Antibody substitutions at the surface of barstar

Our target is barstar from Pseudomonadota, an inhibitor of the ribonuclease barnase. The site we are looking at is made of helices and neighbouring loops, with acidic, basic and hydrophobic side chains on display.

Here is the target sequence: MSATEAVVVMDGTRLVGHDKFHDSFAETFGFPDFYGRNMDAWIDCMSCLDDPDAGMSKLTIEPGKALTVRINNYLHFKDAAPQQWVDLMECAAFVNWRRTEKGRGAVLALAFYD

And here is our starting antibody Fv: VH: QVQLQESGAGLVKPSETLSLTCGVAGGSSRLYYLSWIRQPPGKGLEWIGEIDSERNTYYNPSLKSRVTISVDTSKSQFSLKLSSVTAADTAVYYCARRDILSPQYGAFAYWGQGTLVTVSS VL: DIQMTQSPSILSASVGDRVTITCRASQSSIFEVAWYQQKPGKAPTLVIYDTTKLQSGVPSRFSGTESGTEFTLTISSLQPDDFATYYCQQSRGNPITFGQGTKLEIK

The two are predicted to dock like this:
């Protein structure tokens, strides 16, 4: 991992429920109009954070860097949508696994703040 | 290790509702999609829609107004209802499954055998 | 919708031939493409996933490649068991779409 990381702050209370989760990420990151609004599509978009030419996110980071997504009010999200919280963690890990398998660096970290 | 099996009536009258059930056995993944895919005789594959493990549904826009997909976890089944059918809905109907957190993500690694549904007077 | 345009629609070939089936996506984005083989009266079976990865149990004569929006399934030395219809598929957008199919026939 690089010594310098960018941080994006998201509100965990706005992630509860399928539509709010996908709306919040799509708005924050600027996912494309064809975004499938499922975790498969989320994995694809988040895997391209260091590639502005991919057209999968308007919010991008420098190649070789990682982005920290900081979830404020995470206990509310975890308590109200425990399955979504687990899904978020597992899918974020899968983004990094998929990139590492293809010889690329990890791109995504999660931080949980109350 | 996942097994899928379609069942339901093979003949449906025009304007009525096509109703199919798919039995789902096996599989340990929590994140998956259960899909209905159809194939008119001699034609290609058309994705109808899917339901995820949290019961969110995703429908092909071309069919959305007529499609309902639901799950009955107590019976390990999910179902398709397609309303107001016409002869154009005659097809082999498959249930299929794709897992998200697997090397085959995005691909349907598991298919049922398919069942022909004919829409005829 | 992301359209997958497959060519050719019908391909006649002999045992031992190297054959290539092409699928073109209507949008230029990073996609994972799957390829399926289907024999008459049977369900499709997965051949290639993640554009280039061979599904377990599929012979190594099958391979997948990509260039831009073009995706290719290649069979390096055609065997009798390979005569079937082949479909490409994307799942990046809603709806999930398949190519229209390529029927691979004995010459």
């Amino acid at each position: 991992m690089s010594a310098t990381e960018a941080v994006v702050v998201m509100d965990g209370t706005r992630l509860v429920g399928h539509d709010k989760f996908h709306d919040s990420f799509a708005e924050t990151f600027g996912f494309p109009d064809f975004y499938g609004r499922n975790m498969d599509a989320w994995i694809d978009c988040m895997s391209c954070l260091d590639d502005p030419d991919a057209g999968m996110s308007k919010l991008t980071i420098e190649p070789g860097k990682a982005l920290t997504v900081r979830i404020n009010n995470y206990l509310h999200f975890k308590d109200a949508a425990p399955q979504q919280w687990v899904d978020l963690m597992e899918c974020a890990a899968f983004v990094n696994w998929r990139r590492t398998e293809k010889g690329r660096g990890a791109v995504l970290a999660l931080a949980f703040y109350d | 290790q996942v097994q899928l099996q379609e069942s339901g009536a093979g003949l449906v009258k025009p304007s009525e509702t096509l109703s199919l059930t798919c039995g789902v056995a096996g599989g340990s993944s929590r994140l998956y999609y259960l899909s209905w895919i159809r194939q008119p005789p001699g034609k290609g594959l058309e994705w109808i829609g899917e339901i995820d493990s949290e019961r969110n549904t995703y429908y092909n826009p071309s069919l959305k107004s007529r499609v309902t997909i639901s799950v009955d976890t107590s019976k390990s089944q999910f179902s398709l209802k397609l309303s107001s059918v016409t002869a154009a809905d005659t097809a082999v109907y498959y249930c299929a499954r794709r897992d998200i957190l697997s090397p085959q993500y995005g691909a349907f690694a598991y298919w049922g055998q398919g069942t022909l549904v004919t829409v005829s007077s | 919708d992301i359209q997958m345009t497959q060519s050719p629609s019908i391909l006649s070939a002999s045992v031992g031939d190297r054959v290539t089936i092409t699928c073109r996506a209507s949008q230029s984005s990073i996609f994972e493409v799957a390829w399926y083989q289907q024999k008459p009266g049977k369900a499709p079976t997965l051949v290639i996933y993640d554009t280039t990865k061979l599904q377990s149990g599929v012979p190594s004569r099958f391979s997948g490649t990509e260039s831009g929006t073009e995706f290719t399934l290649t069979i390096s030395s055609l065997q009798p068991d390979d005569f079937a219809t082949y479909y490409c598929q994307q799942s990046r957008g809603n709806p999930i779409t398949f190519g229209q199919g390529t029927k691979l026939e004995i010459k």

Every structure and binding effect I describe is a computed prediction, and none comes from an experiment. Residues are numbered sequentially along each chain. We compare each variant with the parent sequence, meaning the best design up to that point.

Variant 1. We begin with heavy-chain E54→L in CDR-H2, and the predicted effect is neutral. The glutamate sits near a like charge, barstar's D87. Leucine removes that charge and rests against barstar's Q83. You might expect this to help, but relieving the repulsion is apparently not enough, and the parent sequence stays.

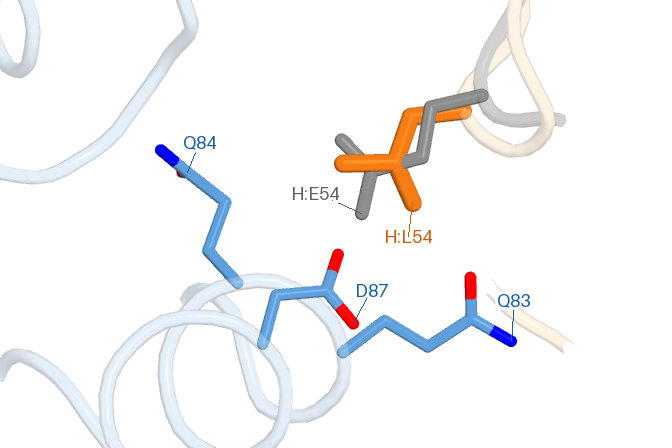
Heavy-chain E54→L, with the old side chain in gray, the new one in orange and barstar's Q83, Q84 and D87 in blue. Dashes in these pictures mark polar contacts in a single prediction; only those that persist from model to model count as bonds in the text.

Variant 2. For heavy-chain N56→L / light-chain G93→I, the predicted effect is negative. In the parent sequence, the CDR-H2 asparagine lies against barstar's H18, while the CDR-L3 glycine has no lasting contact. The variant cannot be placed reliably on the target, so contacts cannot tell us which substitution does the harm. We keep neither.

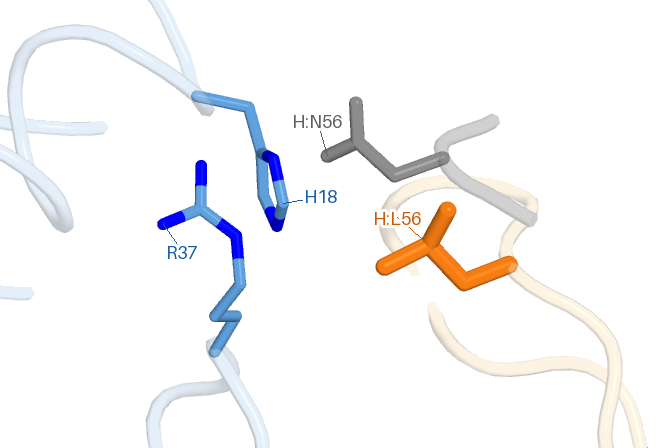
Heavy-chain N56→L beside barstar's H18 and R37.

Variant 3. Light-chain S29→I in CDR-L1 leaves the prediction essentially unchanged. The serine has no regular partner, whereas isoleucine reaches barstar's loop residues F34, A54 and M56. A hydrophobic side chain seems a sensible match for those neighbours, yet the added contact brings no clear benefit, and we retain serine.

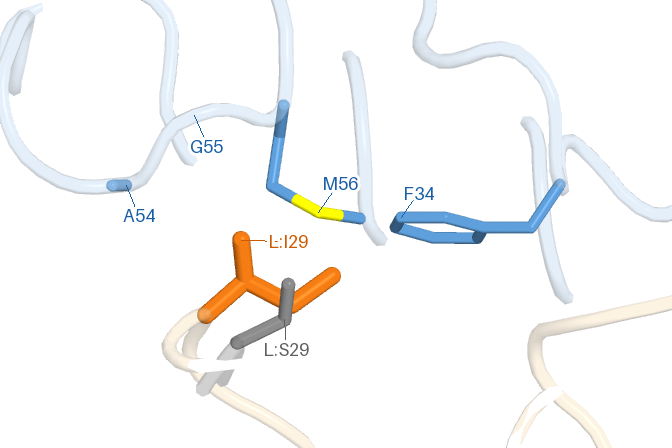
Light-chain S29→I with barstar's F34, A54, G55 and M56.

Variant 4. Now take light-chain S29→D / R92→G, whose predicted effect is neutral. The CDR-L3 arginine forms a salt bridge with barstar's D44, and glycine only grazes that area. Meanwhile, the new aspartate meets barstar's M56, and light-chain I2 and Q27 meet its F34. Perhaps these changes offset each other, or perhaps the salt bridge is worth little. The parent sequence stands.

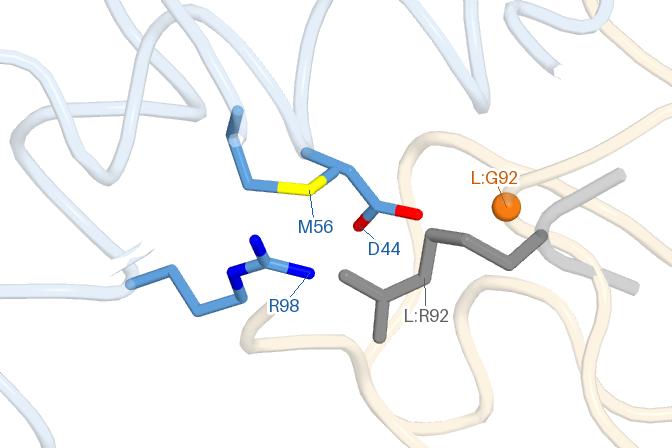
Light-chain R92→G with barstar's D44, M56 and R98.

Variant 5. In CDR-H1, heavy-chain R30→K / L31→D has a negative predicted effect. Both original residues engage barstar's D87, the arginine through a salt bridge and the leucine through packing. Lysine preserves the positive charge, but aspartate would put one acid beside another. That is only a possible explanation, since the substitutions come together and yield no dependable structure. We drop both.

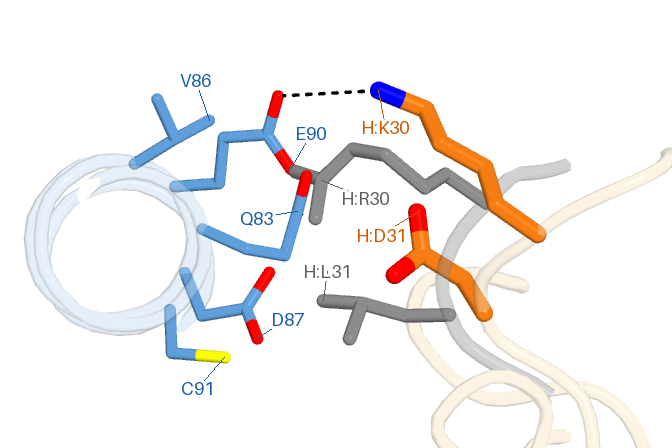
Heavy-chain R30→K / L31→D near barstar's Q83, V86, D87, E90 and C91.

Variant 6. With heavy-chain N56→Y / light-chain I30→H, the predicted effect is positive. Tyrosine maintains the asparagine's contact with barstar's H18 and adds a hydrogen bond to its D19. In CDR-L1, isoleucine only brushes barstar's D51, while histidine hydrogen-bonds to it and sits against the target's C48 and A54. Both rings combine packing surface with a polar group, which plausibly suits these mixed patches, though we cannot divide the credit. Both enter the parent sequence.

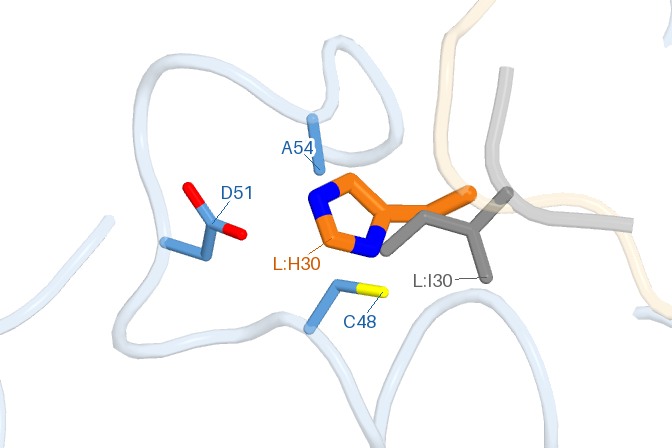
Light-chain I30→H with barstar's C48, D51 and A54.

Variant 7. Next comes heavy-chain L31→P / light-chain G93→A, and its predicted effect is negative. The leucine leans on barstar's D87, and the glycine skims its F34 and G36. Proline restricts the backbone, and even alanine takes away some of glycine's freedom, so either loop might be distorted. With no trustworthy placement of the variant, that remains a guess. Neither is retained.

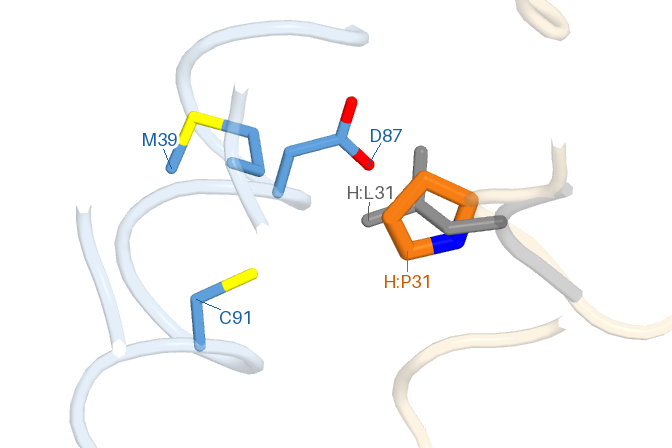
Heavy-chain L31→P near barstar's M39, D87 and C91.

Variant 8. Heavy-chain E54→D / light-chain H30→L comes out neutral in the prediction. Aspartate gives up the glutamate's contact with barstar's Q83 and still places negative charge near its D87. Leucine stays against barstar's A54 but lacks the histidine's contacts with C48 and D51, suggesting that those are dispensable here. We leave the parent sequence alone.

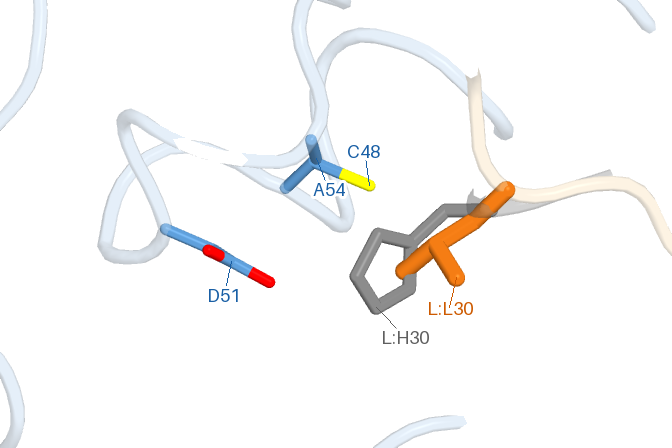
Light-chain H30→L with barstar's C48, D51 and A54.

Variant 9. For heavy-chain E54→K / light-chain S29→F, the predicted effect is strongly negative. The glutamate lies by barstar's Q83 and D87, and the serine makes glancing contact with its D53 and A54. On paper, lysine should complement that D87, but the variant finds no convincing position on the target. The contacts do not explain the loss, we cannot blame either substitution alone, and both are discarded.

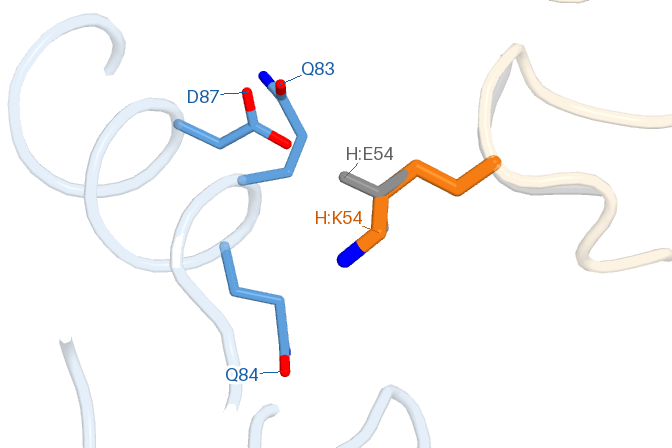
Heavy-chain E54→K, overlaid on the parent's pose, with barstar's Q83, Q84 and D87.

Variant 10. Moving to CDR-H3, heavy-chain I100→Y gives a negative predicted effect. Isoleucine fits against barstar's M39 and D40; tyrosine does too, and extends to its C91. Elsewhere, contacts are traded, with light-chain S28 losing a hydrogen bond to the backbone of barstar's A54. Nothing here clearly accounts for the decline, although the ring may be an awkward size. Isoleucine stays.

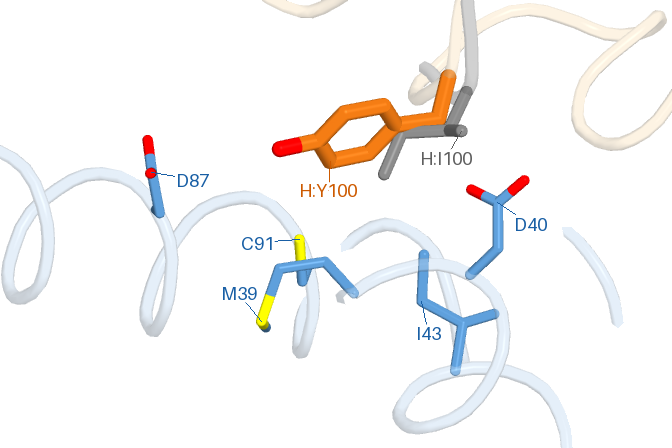
Heavy-chain I100→Y among barstar's M39, D40, I43, D87 and C91.

Variant 11. Now consider light-chain R92→F, where the predicted effect is strongly positive. Phenylalanine gives up the salt bridge to barstar's D44 but retains the packing against its F34, D44 and M56, along with the backbone hydrogen bond to G36. The ring also reaches barstar's P32, Y35, A41 and C45. I read this as a largely hydrophobic patch, where an aromatic ring is worth more than a charge pair. That fits variant 4, in which losing the arginine carries no net cost. Phenylalanine joins the parent sequence.

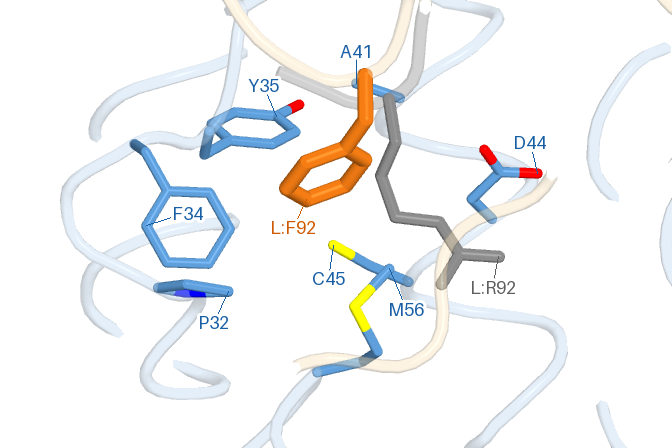
Light-chain R92→F among barstar's P32, F34, Y35, A41, D44, C45 and M56.

Variant 12. Next door, light-chain G93→I on its own has a strongly negative predicted effect. Glycine only skims barstar's F34 and G36, while isoleucine presses against that F34. Across the interface, heavy-chain Y56 and Y58 lose their hydrogen bonds to barstar's D19 and H18, respectively. Added bulk or reduced flexibility may be disturbing the wider fit, which would also agree with variants 2 and 7. We keep glycine.

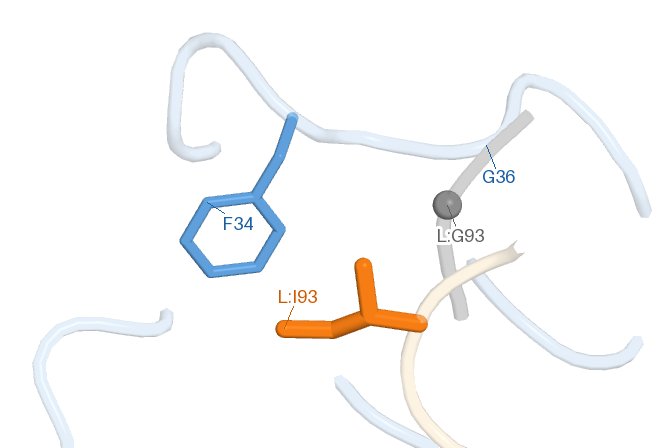
Light-chain G93→I beside barstar's F34 and G36.

Variant 13. The predicted effect of heavy-chain Y33→V / light-chain D50→R is strongly negative. The CDR-H1 tyrosine contacts barstar's N38 and hydrogen-bonds to its M39 backbone; valine holds on to neither. The CDR-L2 aspartate forms salt bridges with barstar's R98 and K102. Arginine instead pairs with the target's E101 and bonds to its R98 backbone, but brings like charges together. The antibody also shifts and loses hydrogen bonds elsewhere. Either substitution could be responsible, and neither goes forward.

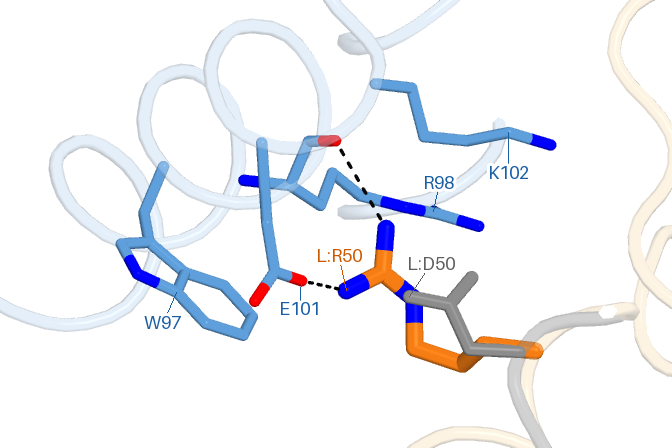
Light-chain D50→R, with the parent overlaid on the variant's pose, near barstar's W97, R98, E101 and K102.

Variant 14. Heavy-chain E54→Y / light-chain E32→P has a positive predicted effect. Where glutamate faces a like charge, tyrosine lies against barstar's D87 and hydrogen-bonds to it, also bonding to the target backbone at Q83 and Q84. Since leucine is neutral here, those bonds may matter more than charge removal. In CDR-L1, proline exchanges a salt bridge to barstar's K102 for contact with its D44, which also gains a hydrogen bond from heavy-chain Y105. The credit belongs to the pair, and both enter the parent sequence.

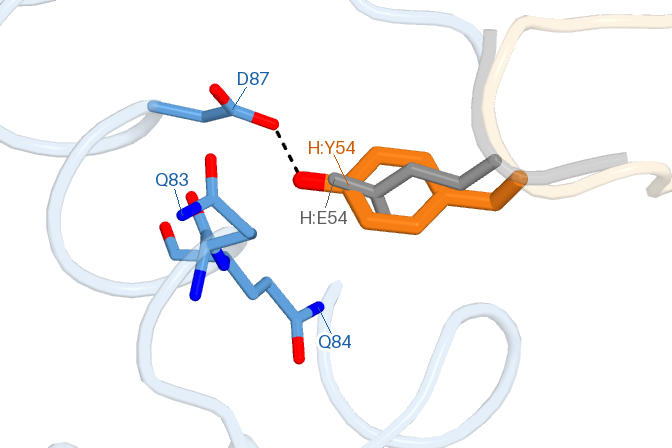
Heavy-chain E54→Y with barstar's Q83, Q84 and D87.

Variant 15. With heavy-chain Y58→N / S102→Y, the predicted effect is neutral. The CDR-H2 tyrosine touches barstar's N38 and hydrogen-bonds to its H18 and R37 backbone, whereas asparagine scarcely reaches its G36. In CDR-H3, the new tyrosine covers barstar's F94 and W97, where serine makes only faint contact. A loss in one loop may cancel a gain in the other. We adopt neither.

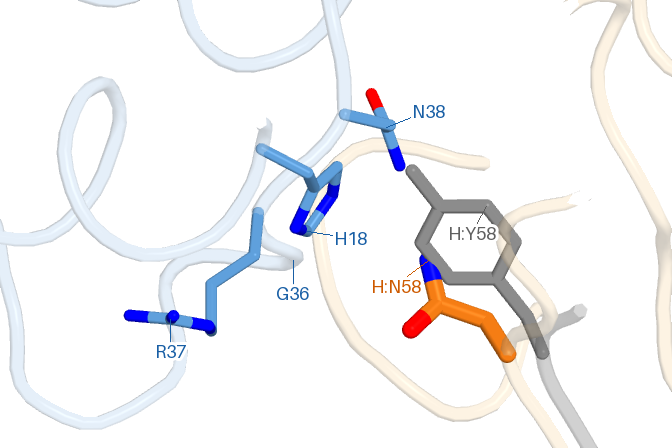
Heavy-chain Y58→N with barstar's H18, G36, R37 and N38.

Variant 16. For heavy-chain Y33→L / R98→N, the predicted effect is strongly negative. Leucine lacks the hydroxyl that could bond to barstar's M39 backbone, and asparagine cannot reproduce the CDR-H3 arginine's salt bridge to barstar's D40. Losing these neighbouring holds is a plausible cause, though the variant's structure is too uncertain to confirm it. The parent sequence is unchanged.

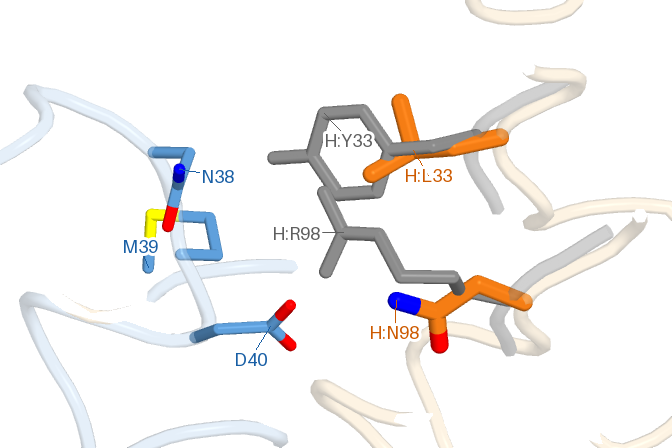
Heavy-chain Y33→L / R98→N, overlaid on the parent's pose, with barstar's N38, M39 and D40.

Our best design therefore carries heavy-chain E54→Y / N56→Y and light-chain I30→H / E32→P / R92→F. Relative to the start, the predicted effect is strongly positive, and the interface is modelled with confidence.

Here is its sequence: VH: QVQLQESGAGLVKPSETLSLTCGVAGGSSRLYYLSWIRQPPGKGLEWIGEIDSYRYTYYNPSLKSRVTISVDTSKSQFSLKLSSVTAADTAVYYCARRDILSPQYGAFAYWGQGTLVTVSS VL: DIQMTQSPSILSASVGDRVTITCRASQSSHFPVAWYQQKPGKAPTLVIYDTTKLQSGVPSRFSGTESGTEFTLTISSLQPDDFATYYCQQSFGNPITFGQGTKLEIK

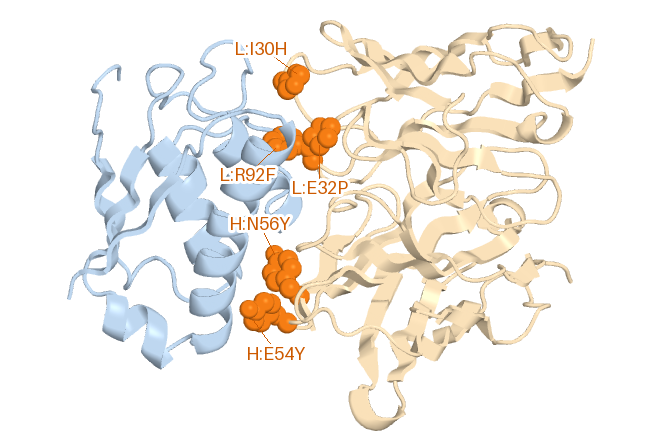
The whole final complex, with barstar in pale blue, the antibody in pale orange and side chains that differ from the start as orange spheres.

So what does barstar want from a binder? Most clearly, the predictions favor phenylalanine at light-chain 92, against the hydrophobic patch around the target's F34 and Y35, with glycine beside it at 93. They favor tyrosines at heavy-chain 54 and 56, hydrogen-bonding to barstar's D87 and D19, together with light-chain H30 and P32, although that evidence comes from paired substitutions.

The favored design also matches charges: heavy-chain R30 faces barstar's D87 and E90, heavy-chain R98 faces its D40, and light-chain D50 faces its R98 and K102. Hydrophobic heavy-chain L31, I100 and L101 and aromatic Y33 and Y105 supply packing.

The predictions argue against enlarging light-chain G93 or heavy-chain I100 and, less directly, against disturbing those charge pairs or heavy-chain L31 and Y33. Extra contact alone is not enough; the predictions favor side chains that suit their own patch while leaving the rest of the fit intact.